A binder for this site on NirD, the small subunit of nitrite reductase from Pseudomonadota, faced a mixed chemical problem. The surface was largely loop, with exposed leucine, proline and aromatic side chains lying among charged residues and bare backbone. The binder had to cover the greasy parts without depriving the polar groups of hydrogen bonds.

Target sequence: MMWKNICKASELDQDQGVSVTVEGKEIGVFLVDEKPYAIADICPHAYARLSQGFVDGDTVECPLHEAVFEIKTGKCTKGPGSDVTIYPIQIVDGQVQIQL

Starting minibinder, 69 residues: GERRRRLIETARRWLPPEHFEELRRIVEAAEAKDVLRAVMKFFRRIGVKTPGQYEAAHRVLDAAKEVSR

In silico complex, binder last:
Amino acid sequence: MMWKNICKASELDQDQGVSVTVEGKEIGVFLVDEKPYAIADICPHAYARLSQGFVDGDTVECPLHEAVFEIKTGKCTKGPGSDVTIYPIQIVDGQVQIQL
Amino acid sequence: GERRRRLIETARRWLPPEHFEELRRIVEAAEAKDVLRAVMKFFRRIGVKTPGQYEAAHRVLDAAKEVSR
Repeated sequence: MMWKNICKASELDQDQGVSVTVEGKEIGVFLVDEKPYAIADICPHAYARLSQGFVDGDTVECPLHEAVFEIKTGKCTKGPGSDVTIYPIQIVDGQVQIQL
Repeated sequence: GERRRRLIETARRWLPPEHFEELRRIVEAAEAKDVLRAVMKFFRRIGVKTPGQYEAAHRVLDAAKEVSR
């Protein structure tokens, strides 16, 4: 398995997601309890970006639809949507890394 | 403040005049911590369908995130 650097850990925020594109995939990166999580950034409903949505602890609300997702699992817990893909993620030496 | 001014400027550039005026009023009335959710509610209410509307929403939502950061 290969870890890919995607951003600096200093770019992450407890209250908001960060959008990155890697190998053509749009990824939303979030902090929950100081740990990083990565989910697909494109909401299943349309071209909304979850990283632009409202973060409430361990959930993110889609900015353009009423879907709510658990950040740790990608599971859709409100609204008529599919779950989003999650990706393994870690922070090493100030770098955020994911596996695709 | 400066972040709120940038949000209003972005909205003016990317939204039709009537949507801009409505959003400006919403943004000016909200506390900074509530601006992002208020902008989200605005876009949900008017509906976002076309590629141009999605681009405008992305630009305005990014600016709203900075106000509520």

The binder met the target mainly through two helices. Helix 3 lay against target F54 and the stretch from E61 to H65, while helix 4 ran from target Y47 past Q52 to Q16. The structures and binding effects described here, however plausible, were computed and not measured.

## Round 1: H58Y and D62E

Together, H58Y and D62E appeared beneficial to predicted binding. On helix 4, H58 had hydrogen bonded to target R49 and the backbone of target Y47. Tyrosine gave up those bonds, but still lay against R49, kept its own backbone bond to target Q52, and added packing on that glutamine. The longer E62 likewise kept a hydrogen bond to Q52 and now rested against it. Fuller coverage of Q52 may explain the gain, though neither mutation was tested alone. This variant became the current lead.

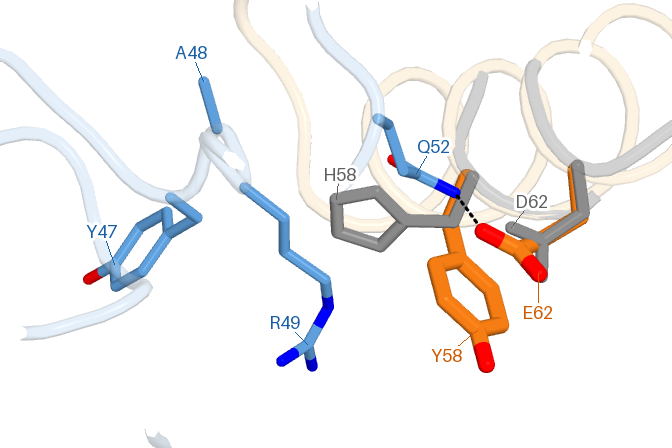
H58Y and D62E beside target Y47, R49 and Q52, with old side chains in gray, new ones in orange and target residues in blue. Throughout, dashed lines are the polar contacts of just the one model drawn; only those that persist from model to model count as bonds in the text.

## Round 2: L36T and E62N

According to the prediction, the variant with L36T and E62N bound far worse than the current lead. L36, on helix 3, had only grazed target Q52 and G53, whereas E62 had both bonded to and leaned on Q52. The variant could not be placed reliably on the target. Shortening both side chains may have left Q52 poorly covered.

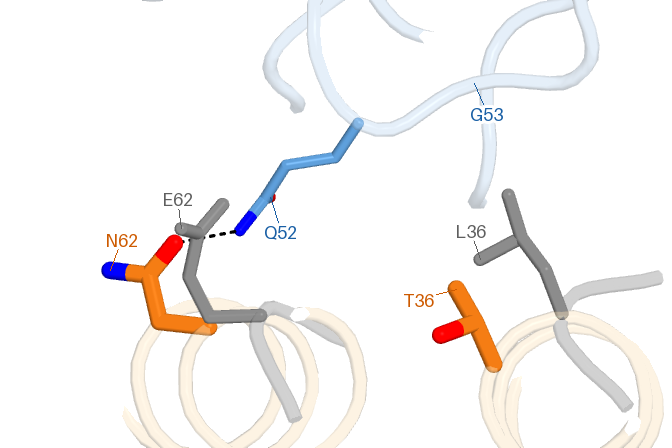
L36T and E62N near target Q52 and G53.

## Round 3: M40S

Compared with the current lead, M40S gave a negative computed outcome for binding. The methionine had stretched from helix 3 across target G53, F54, E61 and P63. Serine still touched F54 and P63 and gained a hydrogen bond to the P63 backbone, but lost the other contacts, and binder Y58 stopped packing against target Q52. The new bond apparently did not repay the lost surface.

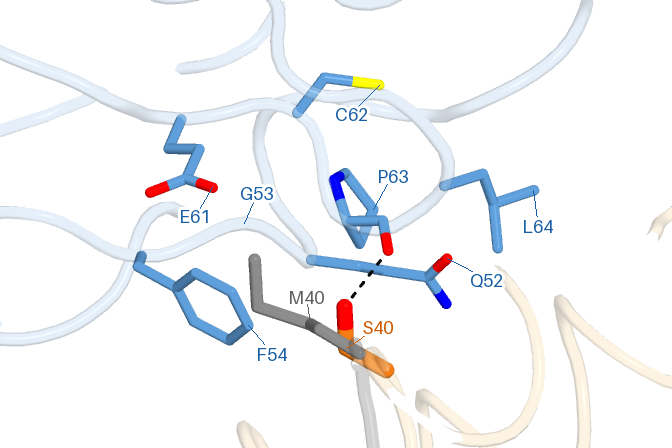
M40S among target G53, F54, E61 and P63.

## Round 4: R37L, A57N and Y58L

Predicted binding with R37L, A57N and Y58L worsened sharply. In the current lead, R37 rested on target F54, A57 on target L64, and Y58 on target R49 and Q52. No dependable complex emerged, so the causes could not be separated. A polar amide beside the target's leucine was one plausible cost, and loss of the aromatic ring another.

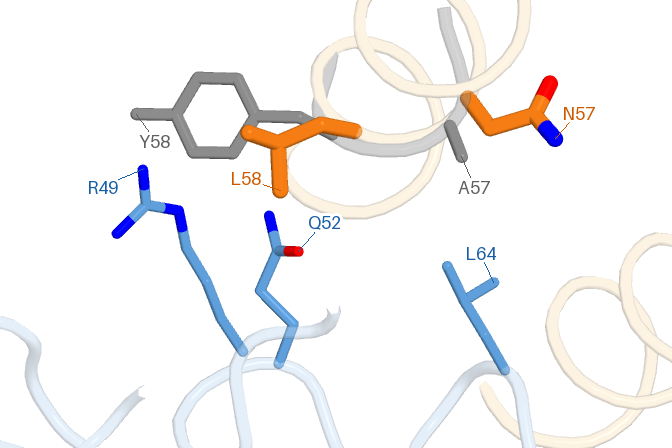
Y58L and A57N laid onto the earlier design's pose, with target R49, Q52 and L64.

## Round 5: Y58N and L61V

The combination of Y58N and L61V was predicted to leave the binder much less able to bind. Binder L61, one helical turn from Y58, had spanned target Q52 and P63. Both replacements were shorter and may have left a gap beneath helix 4, although the variant's position was too uncertain to show one.

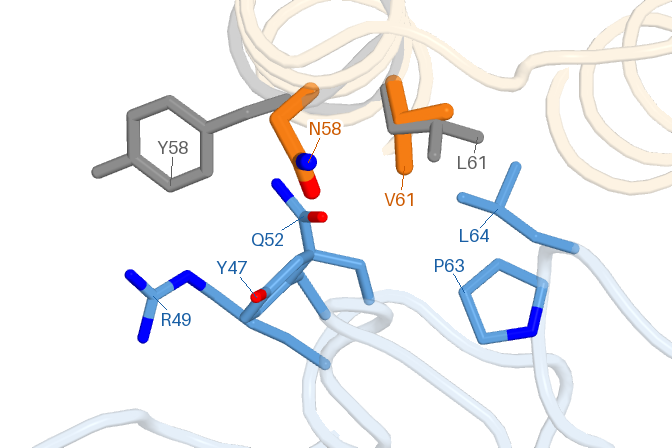
Y58N and L61V superimposed on the earlier design's pose, with target R49, Q52, P63 and L64.

## Round 6: R37F

After R37F, the binder was expected to bind far more loosely, and no convincing bound arrangement was found. R37 had lain against target F54, and in the starting design it had also formed a salt bridge with target E61. Phenylalanine can pair with another ring, but this spot seemed to prefer a flexible chain with a positive tip.

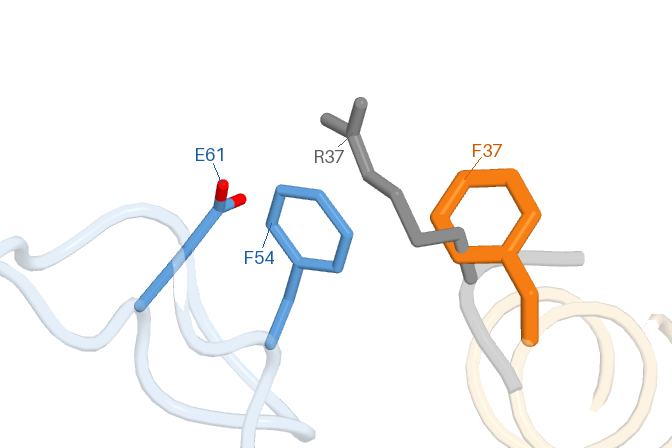
R37F beside target F54 and E61.

## Round 7: L61K

L61K appeared severely detrimental to modelled binding. The leucine had fitted against target Q52 and P63 near the middle of the interface, and the lysine variant had no well-defined placement. Burying a charge without a partner costs its favorable interactions with water, which probably mattered here.

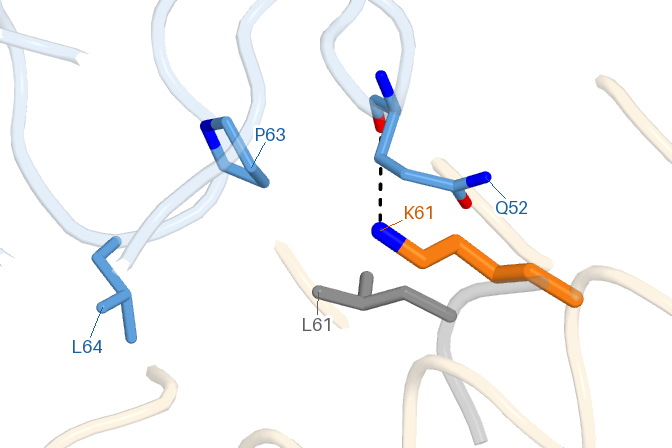
Binder mutation L61K near target Q52, P63 and L64.

## Round 8: Y54G and Y58K

The prediction had the variant with Y54G and Y58K binding much worse than the current lead, with no trustworthy complex. Binder Y54 had covered target A46, Y47 and L64, a surface that glycine could not fill. Glycine also tends to loosen helices, and K58 would have put a positive charge near target R49. Any of these could have contributed.

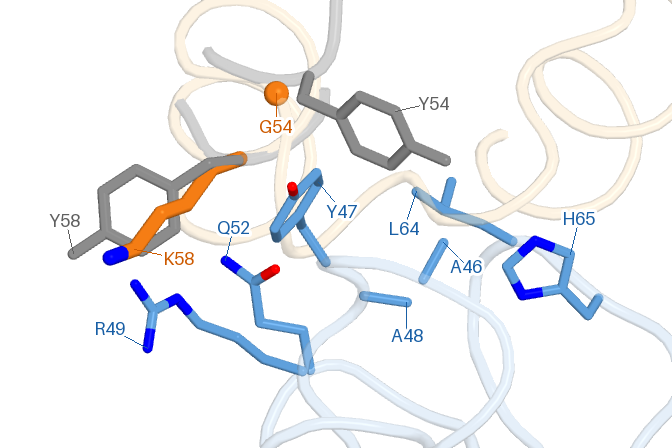
Y54G and Y58K laid onto the earlier design's pose, with target A46, Y47, R49, Q52 and L64.

## Round 9: Y58V

Against the current lead, the computed outcome of Y58V was strongly negative for binding. Valine kept the backbone hydrogen bond to target Q52 but lost the ring's packing on target R49 and Q52. Along helix 4, binder Y54, E62 and K65 also lost packing against target A46, Q52 and S51, respectively. The tyrosine therefore seemed to help seat the whole helix.

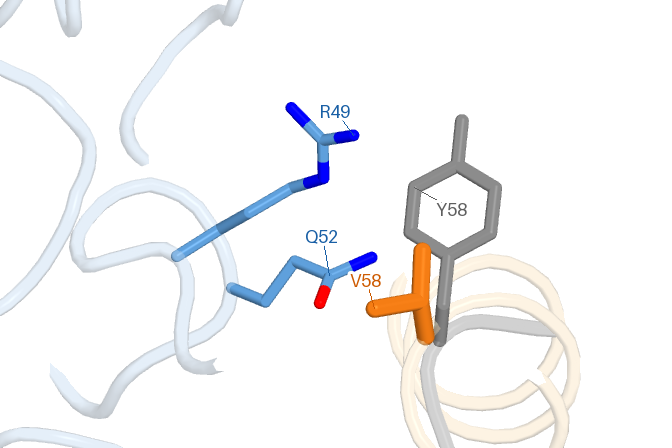
Y58V beside target R49 and Q52.

## Round 10: M40I

Modelled binding with M40I worsened. Isoleucine retained target G53 and P63 but no longer reached target F54 or E61, and binder Y58 again lost its packing on target Q52. Hydrophobicity alone seemed insufficient at a position where methionine had offered a long, unbranched chain.

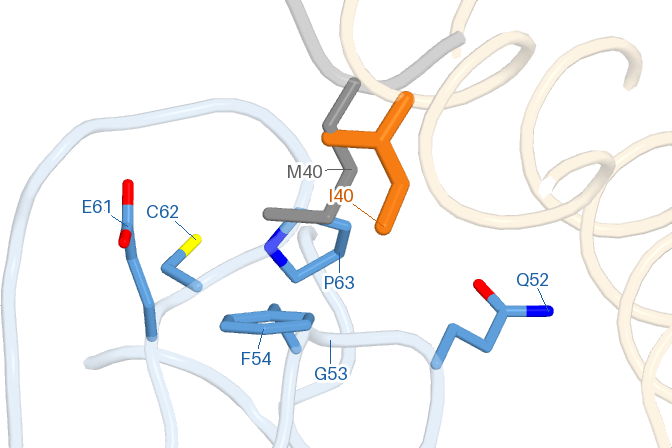
M40I with target G53, F54, E61 and P63.

## Round 11: L61I, E62R and K65R

L61I, E62R and K65R together were expected to leave the binder far less able to bind. All three original residues had touched target Q52, and K65 had also hydrogen bonded to the backbones of target G17 and S51. Arginine's broad head may not have fitted where lysine's compact tip did, but without a reliable complex no single mutation could be blamed.

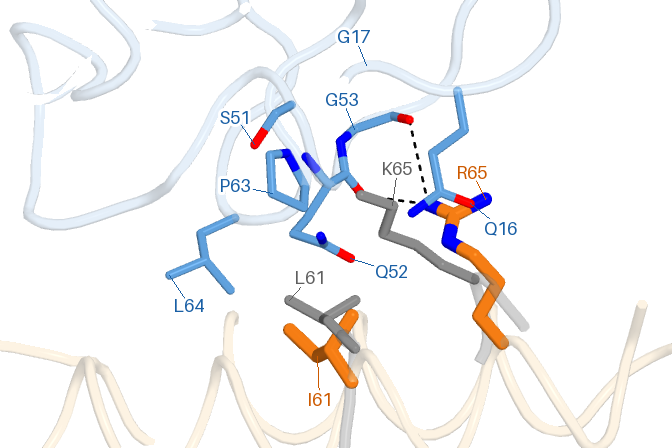
K65R and L61I with target Q16, G17, S51, Q52 and P63.

## Round 12: M40N

After M40N, the binder likely bound much more loosely, judging by a prediction that gave it no settled position. Asparagine offered a short, polar amide where methionine had covered target F54 and P63. Serine was also polar yet had cost less, perhaps because it was smaller and found a backbone partner.

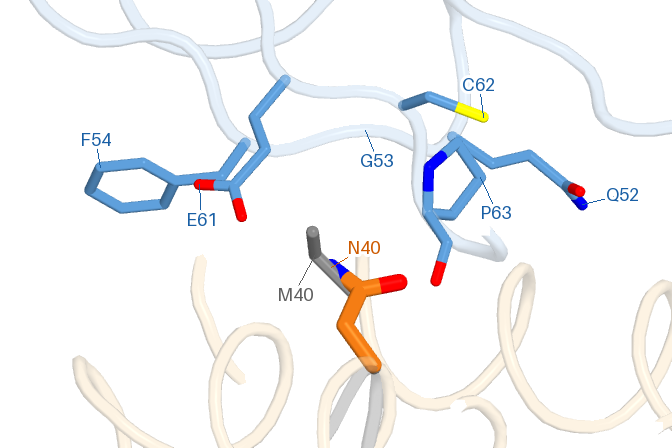
M40N overlaid on the earlier design's pose, with target G53, F54, E61 and P63.

## Round 13: A57Y, Y58E and K65R

The set of A57Y, Y58E and K65R appeared highly detrimental to predicted binding. It added bulk facing target L64, removed the ring lying on target R49 and Q52, and replaced the lysine bonded to target G17 and S51. The resulting structure was too uncertain to show which mattered most, but any attraction between E58 and target R49 was evidently not enough.

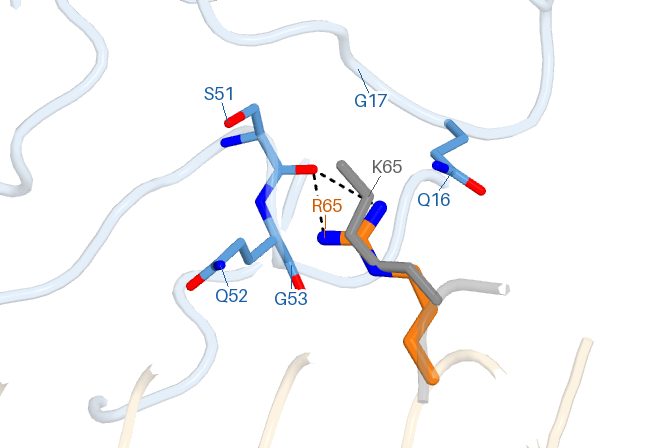
K65R near target Q16, G17, S51 and Q52.

## Round 14: R37E and R69W

According to the calculation, the variant with R37E and R69W bound far worse than the current lead and lacked a credible bound position. R69, at the binder's C terminus, had formed a salt bridge with target D13 that tryptophan could not make. R37E placed a negative charge near target E61. Both plausibly spoiled the match to the target's acidic residues.

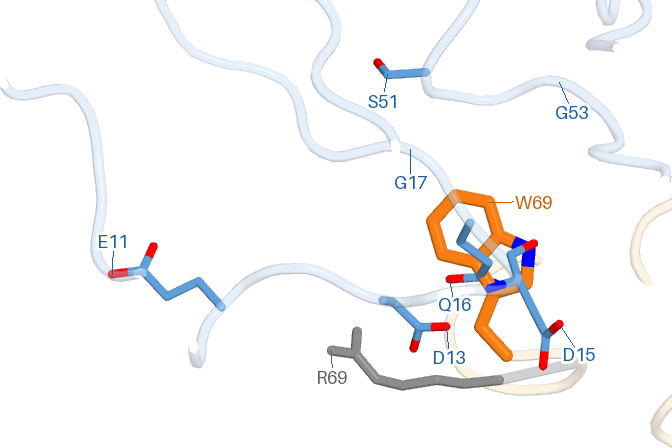
R69W laid onto the earlier design's pose, with target D13, D15 and Q16.

## Round 15: S68F

The computed effect of S68F on binding was negative relative to the current lead. S68, near the end of helix 4, had only brushed target Q16. Phenylalanine reached target D15, while binder K65 lost its packing on target S51. A greasy ring against a carboxylate was probably poor compensation for disturbing that lysine.

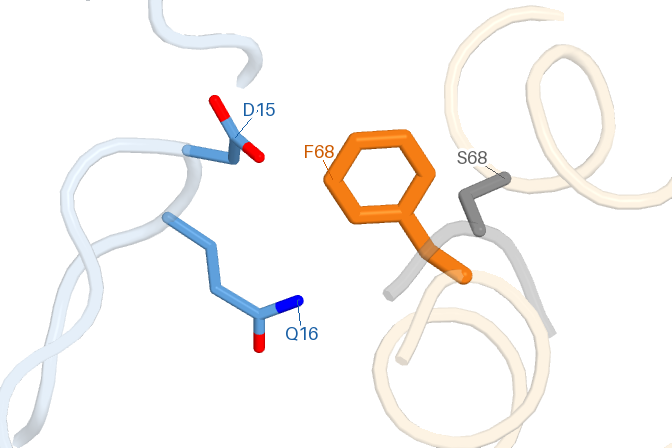
S68F beside target D15 and Q16.

## Round 16: A57Y

Predicted binding with A57Y alone worsened greatly. The alanine's methyl group had sat directly against target L64. No clear binding mode was found for the variant, which was consistent with there being too little room for a ring between helix 4 and that leucine.

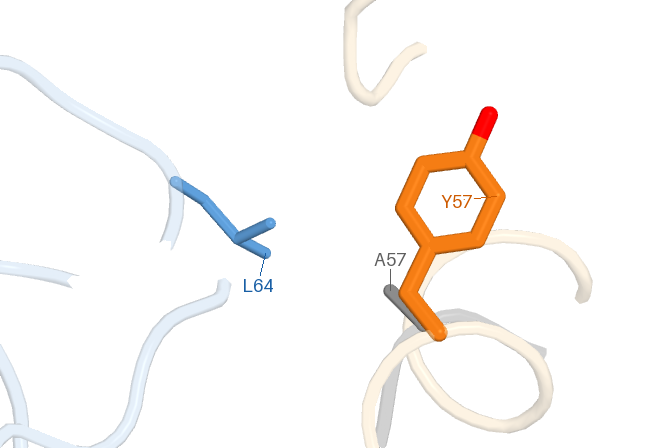
A57Y facing target L64.

## Round 17: R44K

R44K was predicted to leave the binder better able to bind the target. On helix 3, lysine preserved arginine's salt bridge to target E61, its contact with target L64, and its hydrogen bonds to the backbones of target C62 and H65. It gave up a bond to the target's P63 backbone and packing on E61, but now lay against P63 and H65. The slimmer cation may have nested better in this loop. R44K joined H58Y and D62E in the current lead.

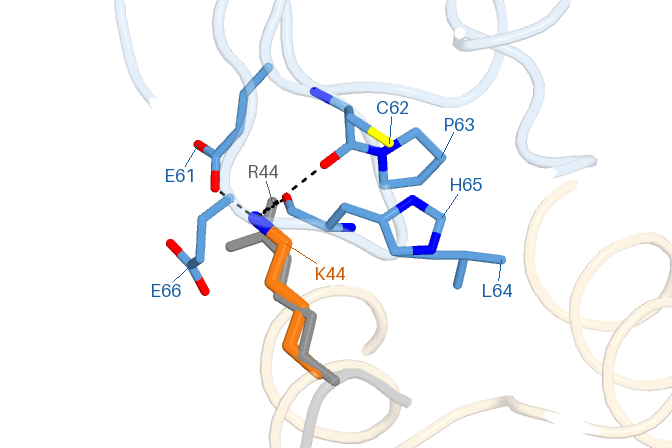
R44K with the target stretch from E61 to E66.

## Round 18: L36H, F43L and K49E

After L36H, F43L and K49E, the binder was expected to bind more tightly than the current lead. Where L36 had only skimmed the target, histidine formed a hydrogen bond to the backbone of target Q52. L43 kept phenylalanine's contact with target L64, and binder loop position 49 had no lasting contact before or after. The new bond was the most visible explanation, but none of the three was tested alone. All were kept.

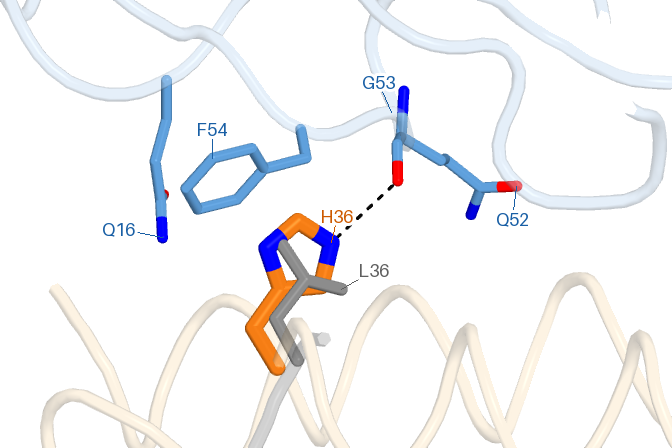
L36H near target Q16, Q52, G53 and F54.

## What the predictions favored

The best design carried L36H, F43L, R44K, K49E, H58Y and D62E. It was predicted to bind far better than the starting design, with a confidently modelled interface.

Final sequence: GERRRRLIETARRWLPPEHFEELRRIVEAAEAKDVHRAVMKFLKRIGVETPGQYEAAYRVLEAAKEVSR

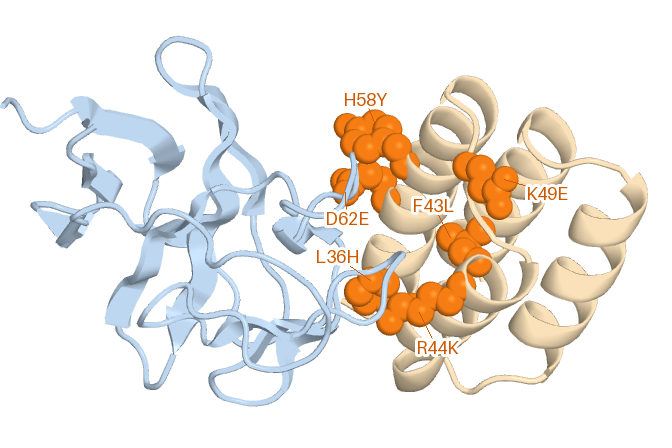
The whole final complex, with the target in pale blue, the binder in pale orange and side chains that differ from the start as orange spheres.

The predictions favored a closely fitted nonpolar cover over target P63 and L64, supplied by binder M40, L43, V48, Y54, A57 and L61. Position 40 did best with methionine's reach, position 57 with a small side chain, and position 61 with leucine in preference to a charge. Beside this core, flexible cations at binder positions 37 and 44 paired with target E61, and lysine was preferred at 44, where it also bonded to the target's loop backbone.

The other focus was target Q52. The favored design surrounded it with an aromatic ring at binder position 58 and hydrogen-bonding side chains at 36 and 62, while binder K65 tied into the backbones of target G17 and S51. Support for the choices at 36, 62 and 65 came only from contacts and combined mutations, so it was less direct.

The predictions argued against shorter or branched replacements at binder positions 40 and 58, a buried charge at 61, and aromatic bulk at 37, 57 or 68. They rewarded changes that kept the core covered and the charges paired while refining the fit to the target's polar groups.